Mutations in a nanobody designed against the transcriptional antiterminator Rof

Target, Rof from Gammaproteobacteria: MSSNDYQPISCDLHSEYELLAMHRKPVTVQYLDDQGAEQHFQGIIKDLVTRDGAEYMQLEGEDGTLEVRLDRIERVRKH

Starting nanobody (numbered sequentially, not by an antibody scheme): QVQLQESGGGLVQAGGSLRLSCAASGHTDIIAIVGWFRQAPGKEREFVGAILWDTGGTSYADSVKDRFTISRDNAKNTVYLEMNNLKPEDTAVYYCAAVDFLIWNWGDIGGYAYWGQGTQVTVSS

Computed backbone of the complex, before any changes:
């Protein structure tokens, strides 16, 4: 599924996310869901993937998994 | 849980150089971004530039781009602001500040939770 409205994040921010994933740093991600509502997920970044012109963060936590488009992420707090 | 202290301010002639330091202490492992802000008399505090704590990426306000450089000393938990070719309009109190999460807009003052007390920089003509 293509996302024509995706706005790429900066390379610097992407590199920060890559470092967090590589070191398995626990994070809390604050993001907007498909309805525009603020959501939080606590877990570990497992991968950053590109699909149909958009970039996604894949996370794994105690209560399940999350995939979120990078431009929907508002804050990432490391723990 | 994070304390910041600026140093290195002073009086300098126009065209001169000055290096400010921002020493971080406490729970420095939670720092994600360190920013520099400045406030001239009667004006609002404005963004100067910032550095990512872990990777060293930098961003600068247009007014100081190519004249100011931000760097970090990994061994000392210290961030520097190197100011070159100073102008009278650079006269201000300079503050360092820190954010404990990664955000899109590094210049968003509302994201900065930890602040130093400021150091005065005065550029004479």
């Amino acid at each position: 599924m293509s996302s024509n409205d995706y706005q790429p994040i900066s390379c610097d921010l992407h590199s920060e996310y890559e470092l967090l994933a590589m070191h398995r740093k626990p994070v809390t991600v604050q993001y907007l869901d498909d309805q525009g509502a603020e959501q939080h997920f606590q877990g570990i970044i497992k991968d950053l993937v590109t699909r149909d012109g958009a970039e996604y963060m894949q996370l794994e936590g105690e209560d399940g998994t999350l995939e979120v488009r990078l431009d929907r992420i508002e804050r990432v707090r490391k723990h | 849980q994070v304390q910041l202290q600026e140093s290195g301010g002073g009086l300098v002639q126009a065209g001169g150089s000055l290096r400010l330091s921002c020493a971080a202490s406490g729970h420095t492992d939670i720092i994600a971004i360190v920013g520099w802000f400045r406030q001239a008399p009667g004006k609002e505090r404005e963004f100067v530039g910032a550095i990512l704590w872990d990777t060293g990426g930098t961003s600068y306000a247009d007014s100081v781009k190519d004249r100011f450089t931000i760097s970090r000393d990994n061994a000392k938990n210290t961030v520097y602001l190197e100011m070159n070719n100073l102008k009278p309009e650079d006269t201000a109190v300079y503050y360092c500040a820190a954010v404990d999460f990664l955000i899109w807009n590094w210049g968003d003052i509302g994201g900065y939770a930890y602040w130093g007390q400021g150091t005065q920089v005065t550029v004479s003509s």

All structures and binding effects here are computed predictions, and experiments might show something different.

Variant 1. What does A32S, which adds a hydroxyl in CDR1, do to the starting design? Result: The mutation is predicted to be harmless but brings no gain. Alanine has no steady contact with Rof and serine only grazes target K78, so the position probably lies too far out to matter much. The starting design remains the current lead.

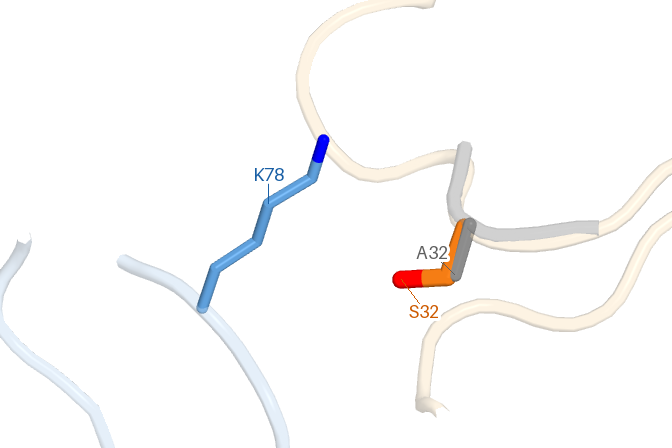
A32S beside target K78, with the old side chain in gray, the new one in orange and the target in blue. Dashes in these pictures mark polar contacts in a single prediction; the text goes by what most predictions agree on, which may be fewer bonds.

Variant 2. How does G111E, which adds a negative charge to CDR3, fare? Result: The modelled interface improves. Glycine makes no lasting contact, whereas glutamate reaches target R75, a positively charged strand residue, and forms a salt bridge. Binder D29 also gains a backbone hydrogen bond to target K78. G111E is carried forward.

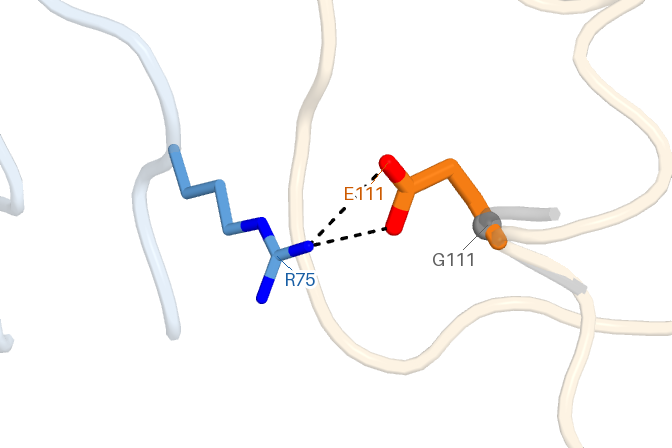
G111E beside target R75.

Variant 3. What happens when L102I moves a side-chain branch closer to the CDR3 backbone? Result: This variant is a far poorer predicted binder and is dropped. Leucine rests against target helix residues L13, E16 and Y17 and strand residue V76. Isoleucine keeps the backbone hydrogen bond with V76 but loses L13 and Y17, suggesting that shape matters even at equal size. Backbone-mediated hydrogen bonds from binder T55 to target E16 and from binder W104 to target I73 also disappear.

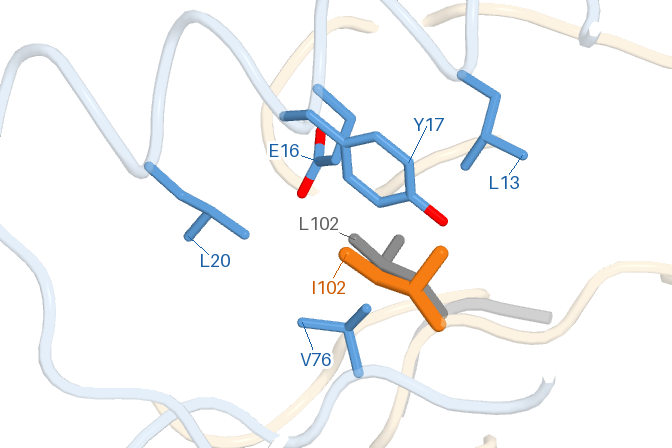
L102I among target L13, E16, Y17, L20 and V76.

Variant 4. What about a polar amide at the same position, L102Q? Result: It is predicted to impair binding severely, so leucine stays. The variant cannot be placed reliably on Rof, leaving no new contacts to compare. An amide may be a poor substitute for leucine against the hydrophobic surfaces of target L13, Y17 and V76.

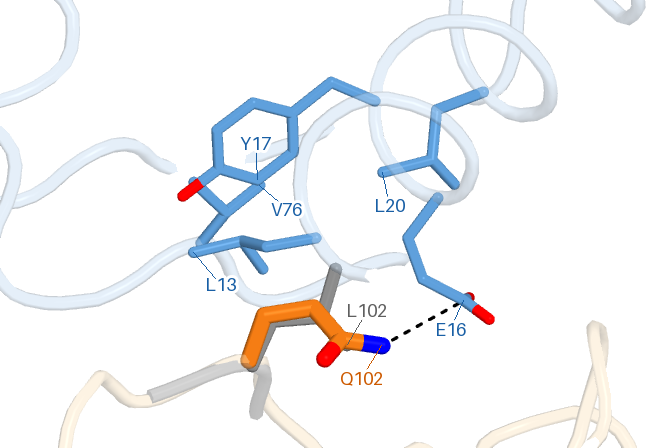
L102Q with target L13, E16, Y17, L20 and V76.

Variant 5. How does W104R, trading a CDR3 aromatic ring for a flexible, charged side chain, compare? Result: It outperforms the current lead in silico and is kept. Tryptophan lies against target I9 and D71 and hydrogen-bonds to the I73 backbone. Arginine retains the I9 contact and the I73 bond, while adding packing against L13 and a bond to the D71 backbone. Its long stem and donor-rich tip seem to suit a site that combines hydrophobic side chains with backbone carbonyls.

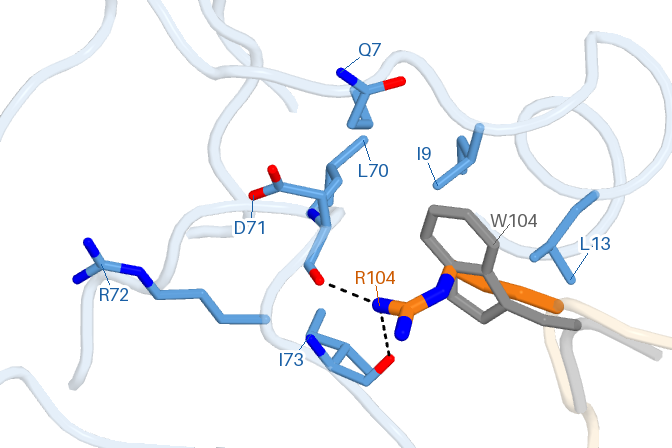
W104R near target I9, L13, D71 and I73.

Variant 6. What follows from F101L, which makes an aromatic CDR3 residue aliphatic? Result: The modelled interface deteriorates, and phenylalanine is retained. Both residues lie against target R75 and R77, so the contacts alone do not explain the difference. A flat ring may cover these arginines better than a branched chain does.

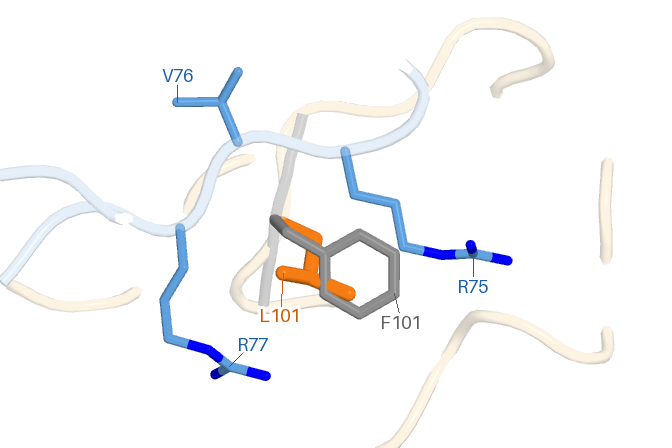
F101L beside target R75, V76 and R77.

Variant 7. What is the effect of lengthening an acidic CDR1 side chain with D29E? Result: Predicted binding is about the same, and the mutation is not adopted. Either residue only brushes target K78, so the extra reach finds no new partner.

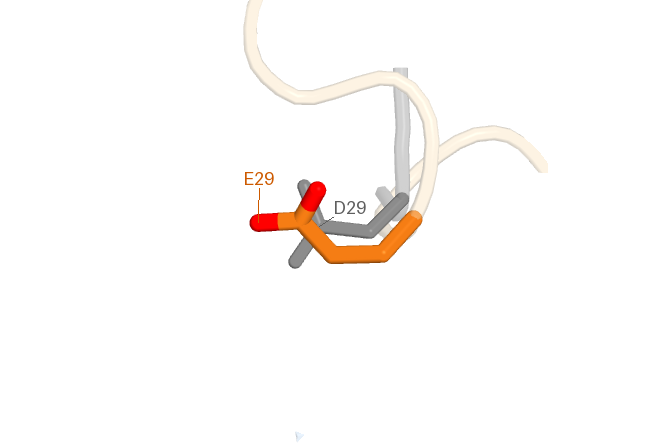
D29E, with no target residue close enough to be drawn.

Variant 8. How does the design respond when E111L replaces a CDR3 charge with a hydrophobic group? Result: The variant is level with the current lead in silico, and glutamate stays. The salt bridge to target R75 gives way to a glancing contact at no clear cost. The earlier gain from G111E may therefore owe something to replacing flexible glycine, and cannot be credited to charge alone.

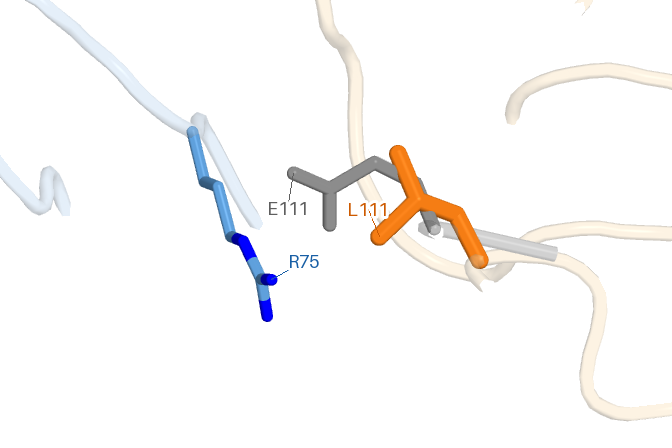
E111L beside target R75.

Variant 9. What does a positive charge do in CDR3 with L102R? Result: The mutation is predicted to be very harmful and is discarded. Arginine forms a salt bridge with target E16, but loses Y17 and brings its charge close to the similarly charged K78. Binder I31 also loses its backbone hydrogen bond to that lysine. Repulsion and poorer fit plausibly outweigh the new ion pair.

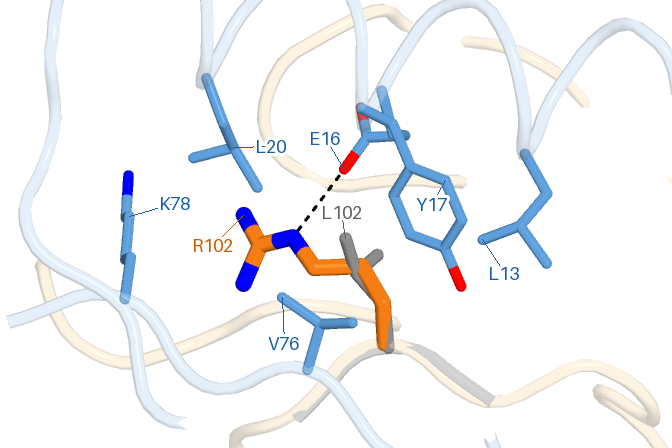
L102R among target L13, E16, Y17, V76 and K78.

Variant 10. What comes of F101Y, which adds a hydroxyl to this CDR3 ring? Result: The variant is a better predicted binder and becomes the current lead. Tyrosine rests against target R75 and R77 just as phenylalanine does. A hydroxyl could suit these polar neighbours, but no new contact accounts for the gain.

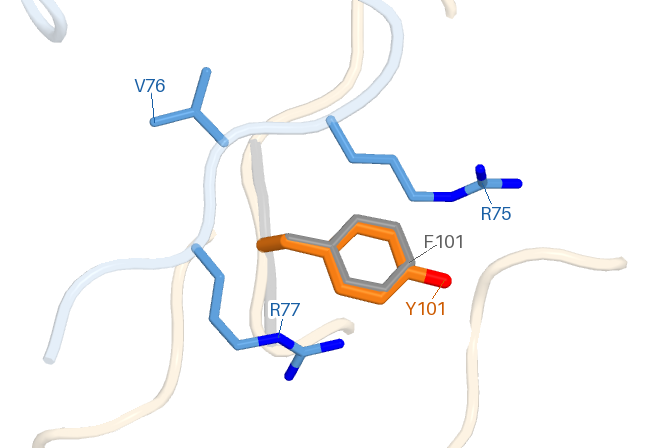
F101Y next to target R75, V76 and R77.

Variant 11. How does a smaller hydrophobic residue perform in CDR3 with L102V? Result: The modelled interface deteriorates sharply, so leucine remains. Valine still touches target E16 and bonds to the V76 backbone, but gives up packing with L13, Y17 and V76. Binder T55 loses its backbone bond to target E16, and binder R104 its bond to target I73. As with isoleucine, branching next to the backbone seems to leave the site underfilled.

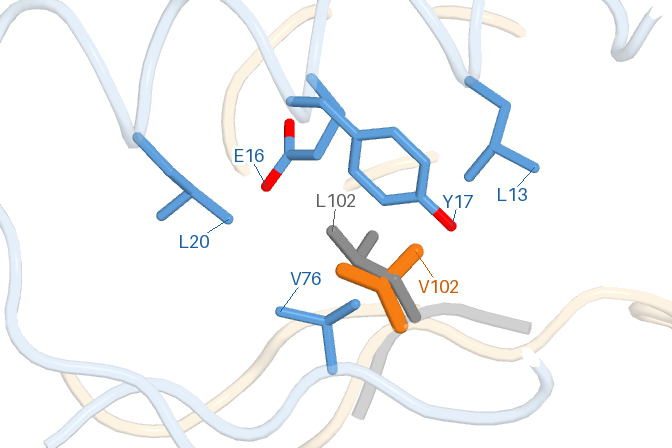
L102V among target L13, E16, Y17, L20 and V76.

Variant 12. What if R104W restores the original CDR3 tryptophan? Result: The reversion underperforms in silico and is set aside. Tryptophan keeps contact with target I9, D71 and I73, but lacks arginine's packing against L13 and its hydrogen bond to the D71 backbone. This mirrors variant 5, now with tyrosine at binder position 101.

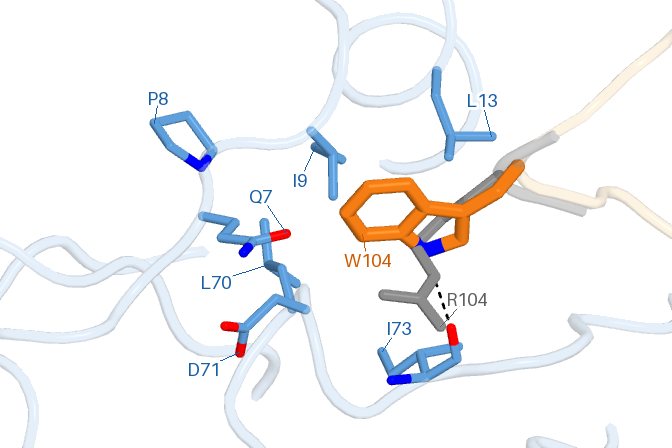
R104W near target I9, L13, D71 and I73.

Variant 13. How does Y101N, swapping a CDR3 ring for a small amide, turn out? Result: It is predicted to impair binding, and tyrosine stays. Asparagine still meets target R75 and R77, and adds contact with V76 and a hydrogen bond to the R77 backbone. However, binder R104 loses its packing against target I9 and its bond to I73. The ring may help position the rest of the loop.

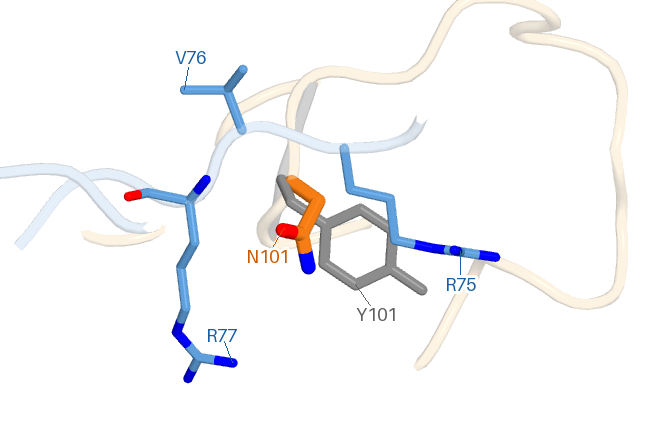
Y101N beside target R75, V76 and R77.

Variant 14. What does D54H/Y101E do, removing an acid from CDR2 and adding one to CDR3? Result: The pair greatly underperforms in silico, and neither mutation is kept. Histidine relieves the closeness of binder D54 to negatively charged target E16, but exchanges a salt bridge with K78 for a hydrogen bond. Glutamate gains salt bridges to target R75 and R77. Meanwhile, binder L102 loses packing with target V76, and binder R104 with target I9 and L13. That lost packing may outweigh the charge pairing, though neither mutation can be blamed alone.

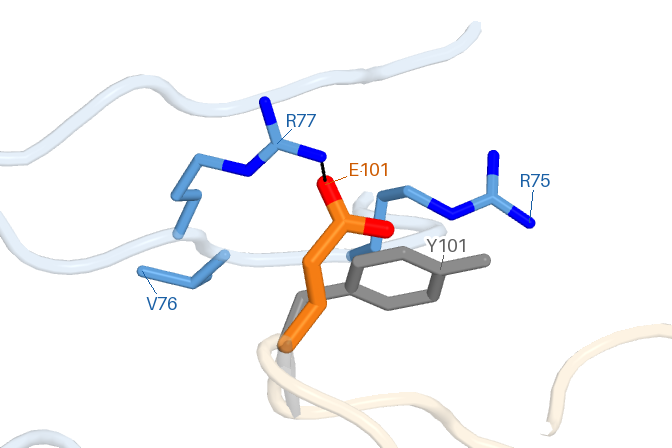
Y101E beside target R75, V76 and R77.

Variant 15. What happens when L52G/I103V trims side chains in CDR2 and CDR3? Result: Together the mutations are predicted to improve binding, and both are carried forward. Leucine's packing against target D12 and E16 shrinks to a faint E16 contact, while valine, like isoleucine, only skims target L13, E74 and R75. Binder T55 now packs against target S15 and binder W106 against target E16, although binder L102 loses packing with target V76. Less bulk may let neighbouring residues settle onto the helix, but the two mutations' effects cannot be separated.

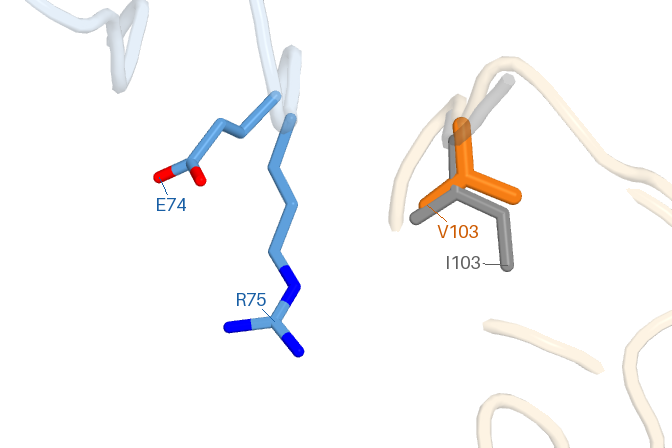
I103V beside target E74 and R75.

Variant 16. How does removing the CDR3 hydroxyl with Y101F affect this new lead? Result: The modelled interface is about as good as before, and tyrosine is retained. Tyrosine now hydrogen-bonds to target R75, and phenylalanine loses that bond while still lying against R75 and R77. Given variant 10, the hydroxyl's value appears to depend on the surrounding design.

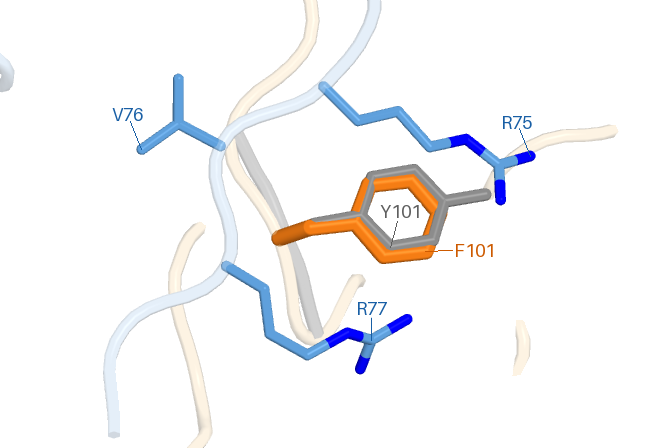
Y101F next to target R75, V76 and R77.

Variant 17. What about G52R, which puts a long, positive side chain in CDR2? Result: This is a much poorer predicted binder, so glycine stays. Arginine lies against acidic target D12 and E16 without forming a salt bridge. Binder W106 loses packing with target D12, binder L102 with target L13, and binder R104 loses its bond to target I73. A new salt bridge from binder D29 to target K25 and restored packing of binder L102 against target V76 do not compensate. Arginine's bulk may displace CDR3.

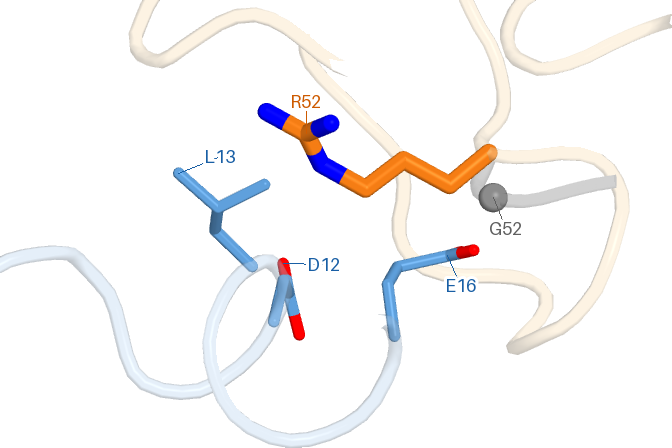
G52R near target D12, L13 and E16.

Variant 18. How does R104V/E111M, making two charged CDR3 residues hydrophobic, fare? Result: The combination is predicted to be harmful and is not adopted. Valine only grazes target L13 and I73, losing arginine's packing and its hydrogen bonds to the D71 and I73 backbone. Methionine gives up the salt bridge to target R75 and finds no steady partner. Since E111L is tolerated, R104V is the likelier cause, though it is not tested alone.

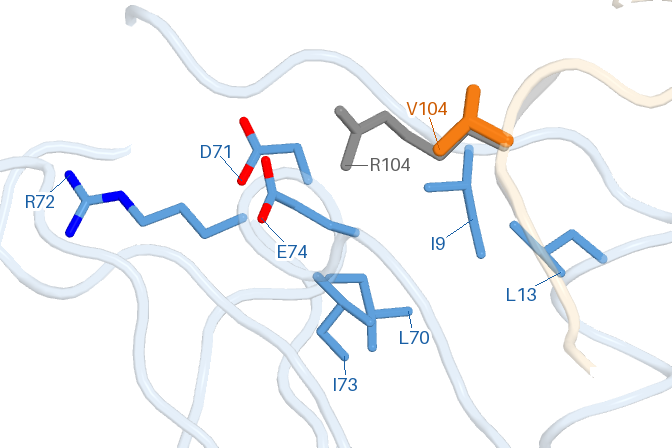
R104V near target I9, L13, D71 and I73.

The best design overall is variant 15, which carries L52G/F101Y/I103V/W104R/G111E. It is a far better predicted binder than the starting nanobody, and its interface is modelled with confidence.

Final sequence: QVQLQESGGGLVQAGGSLRLSCAASGHTDIIAIVGWFRQAPGKEREFVGAIGWDTGGTSYADSVKDRFTISRDNAKNTVYLEMNNLKPEDTAVYYCAAVDYLVRNWGDIGEYAYWGQGTQVTVSS

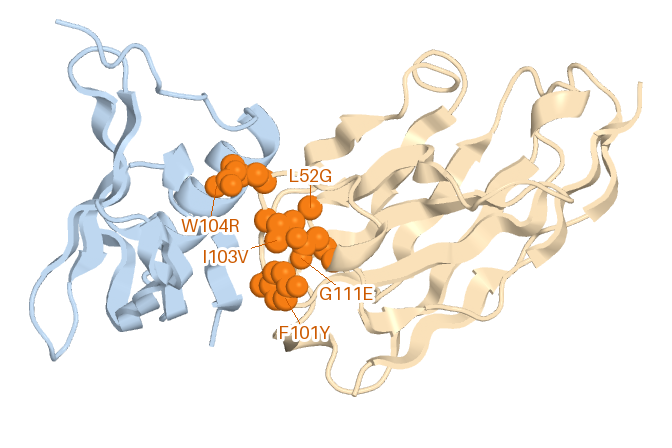
The final complex, with Rof in pale blue, the nanobody in pale orange and the side chains that differ from the start as orange spheres.

What does Rof want from a binder? The predictions favor a CDR3 that spans the target helix around L13 to Y17 and the strand around R75 to R77. Binder position 102 is the most demanding of those tested: leucine packs against the helix while its backbone bonds to target V76, and isoleucine, valine, glutamine and arginine all fare far worse. At binder 104, arginine is favored, combining packing against target I9 and L13 with hydrogen bonds to the D71 and I73 backbone. Binder 101 does best with an aromatic ring against target R75 and R77, with tyrosine matching or beating phenylalanine. At binder 111, glutamate improves on glycine, but leucine serves about as well.

Around this core, binder T55 and W106 rest on the target helix, binder D100 pairs with target R77, and binder I31 and D54 engage target K78, though none is mutated on its own. The predictions favor glycine at binder 52 together with valine at 103, and disfavor arginine at 52. They also argue against adding salt bridges at the expense of the packing and backbone hydrogen bonds made by binder positions 102 and 104.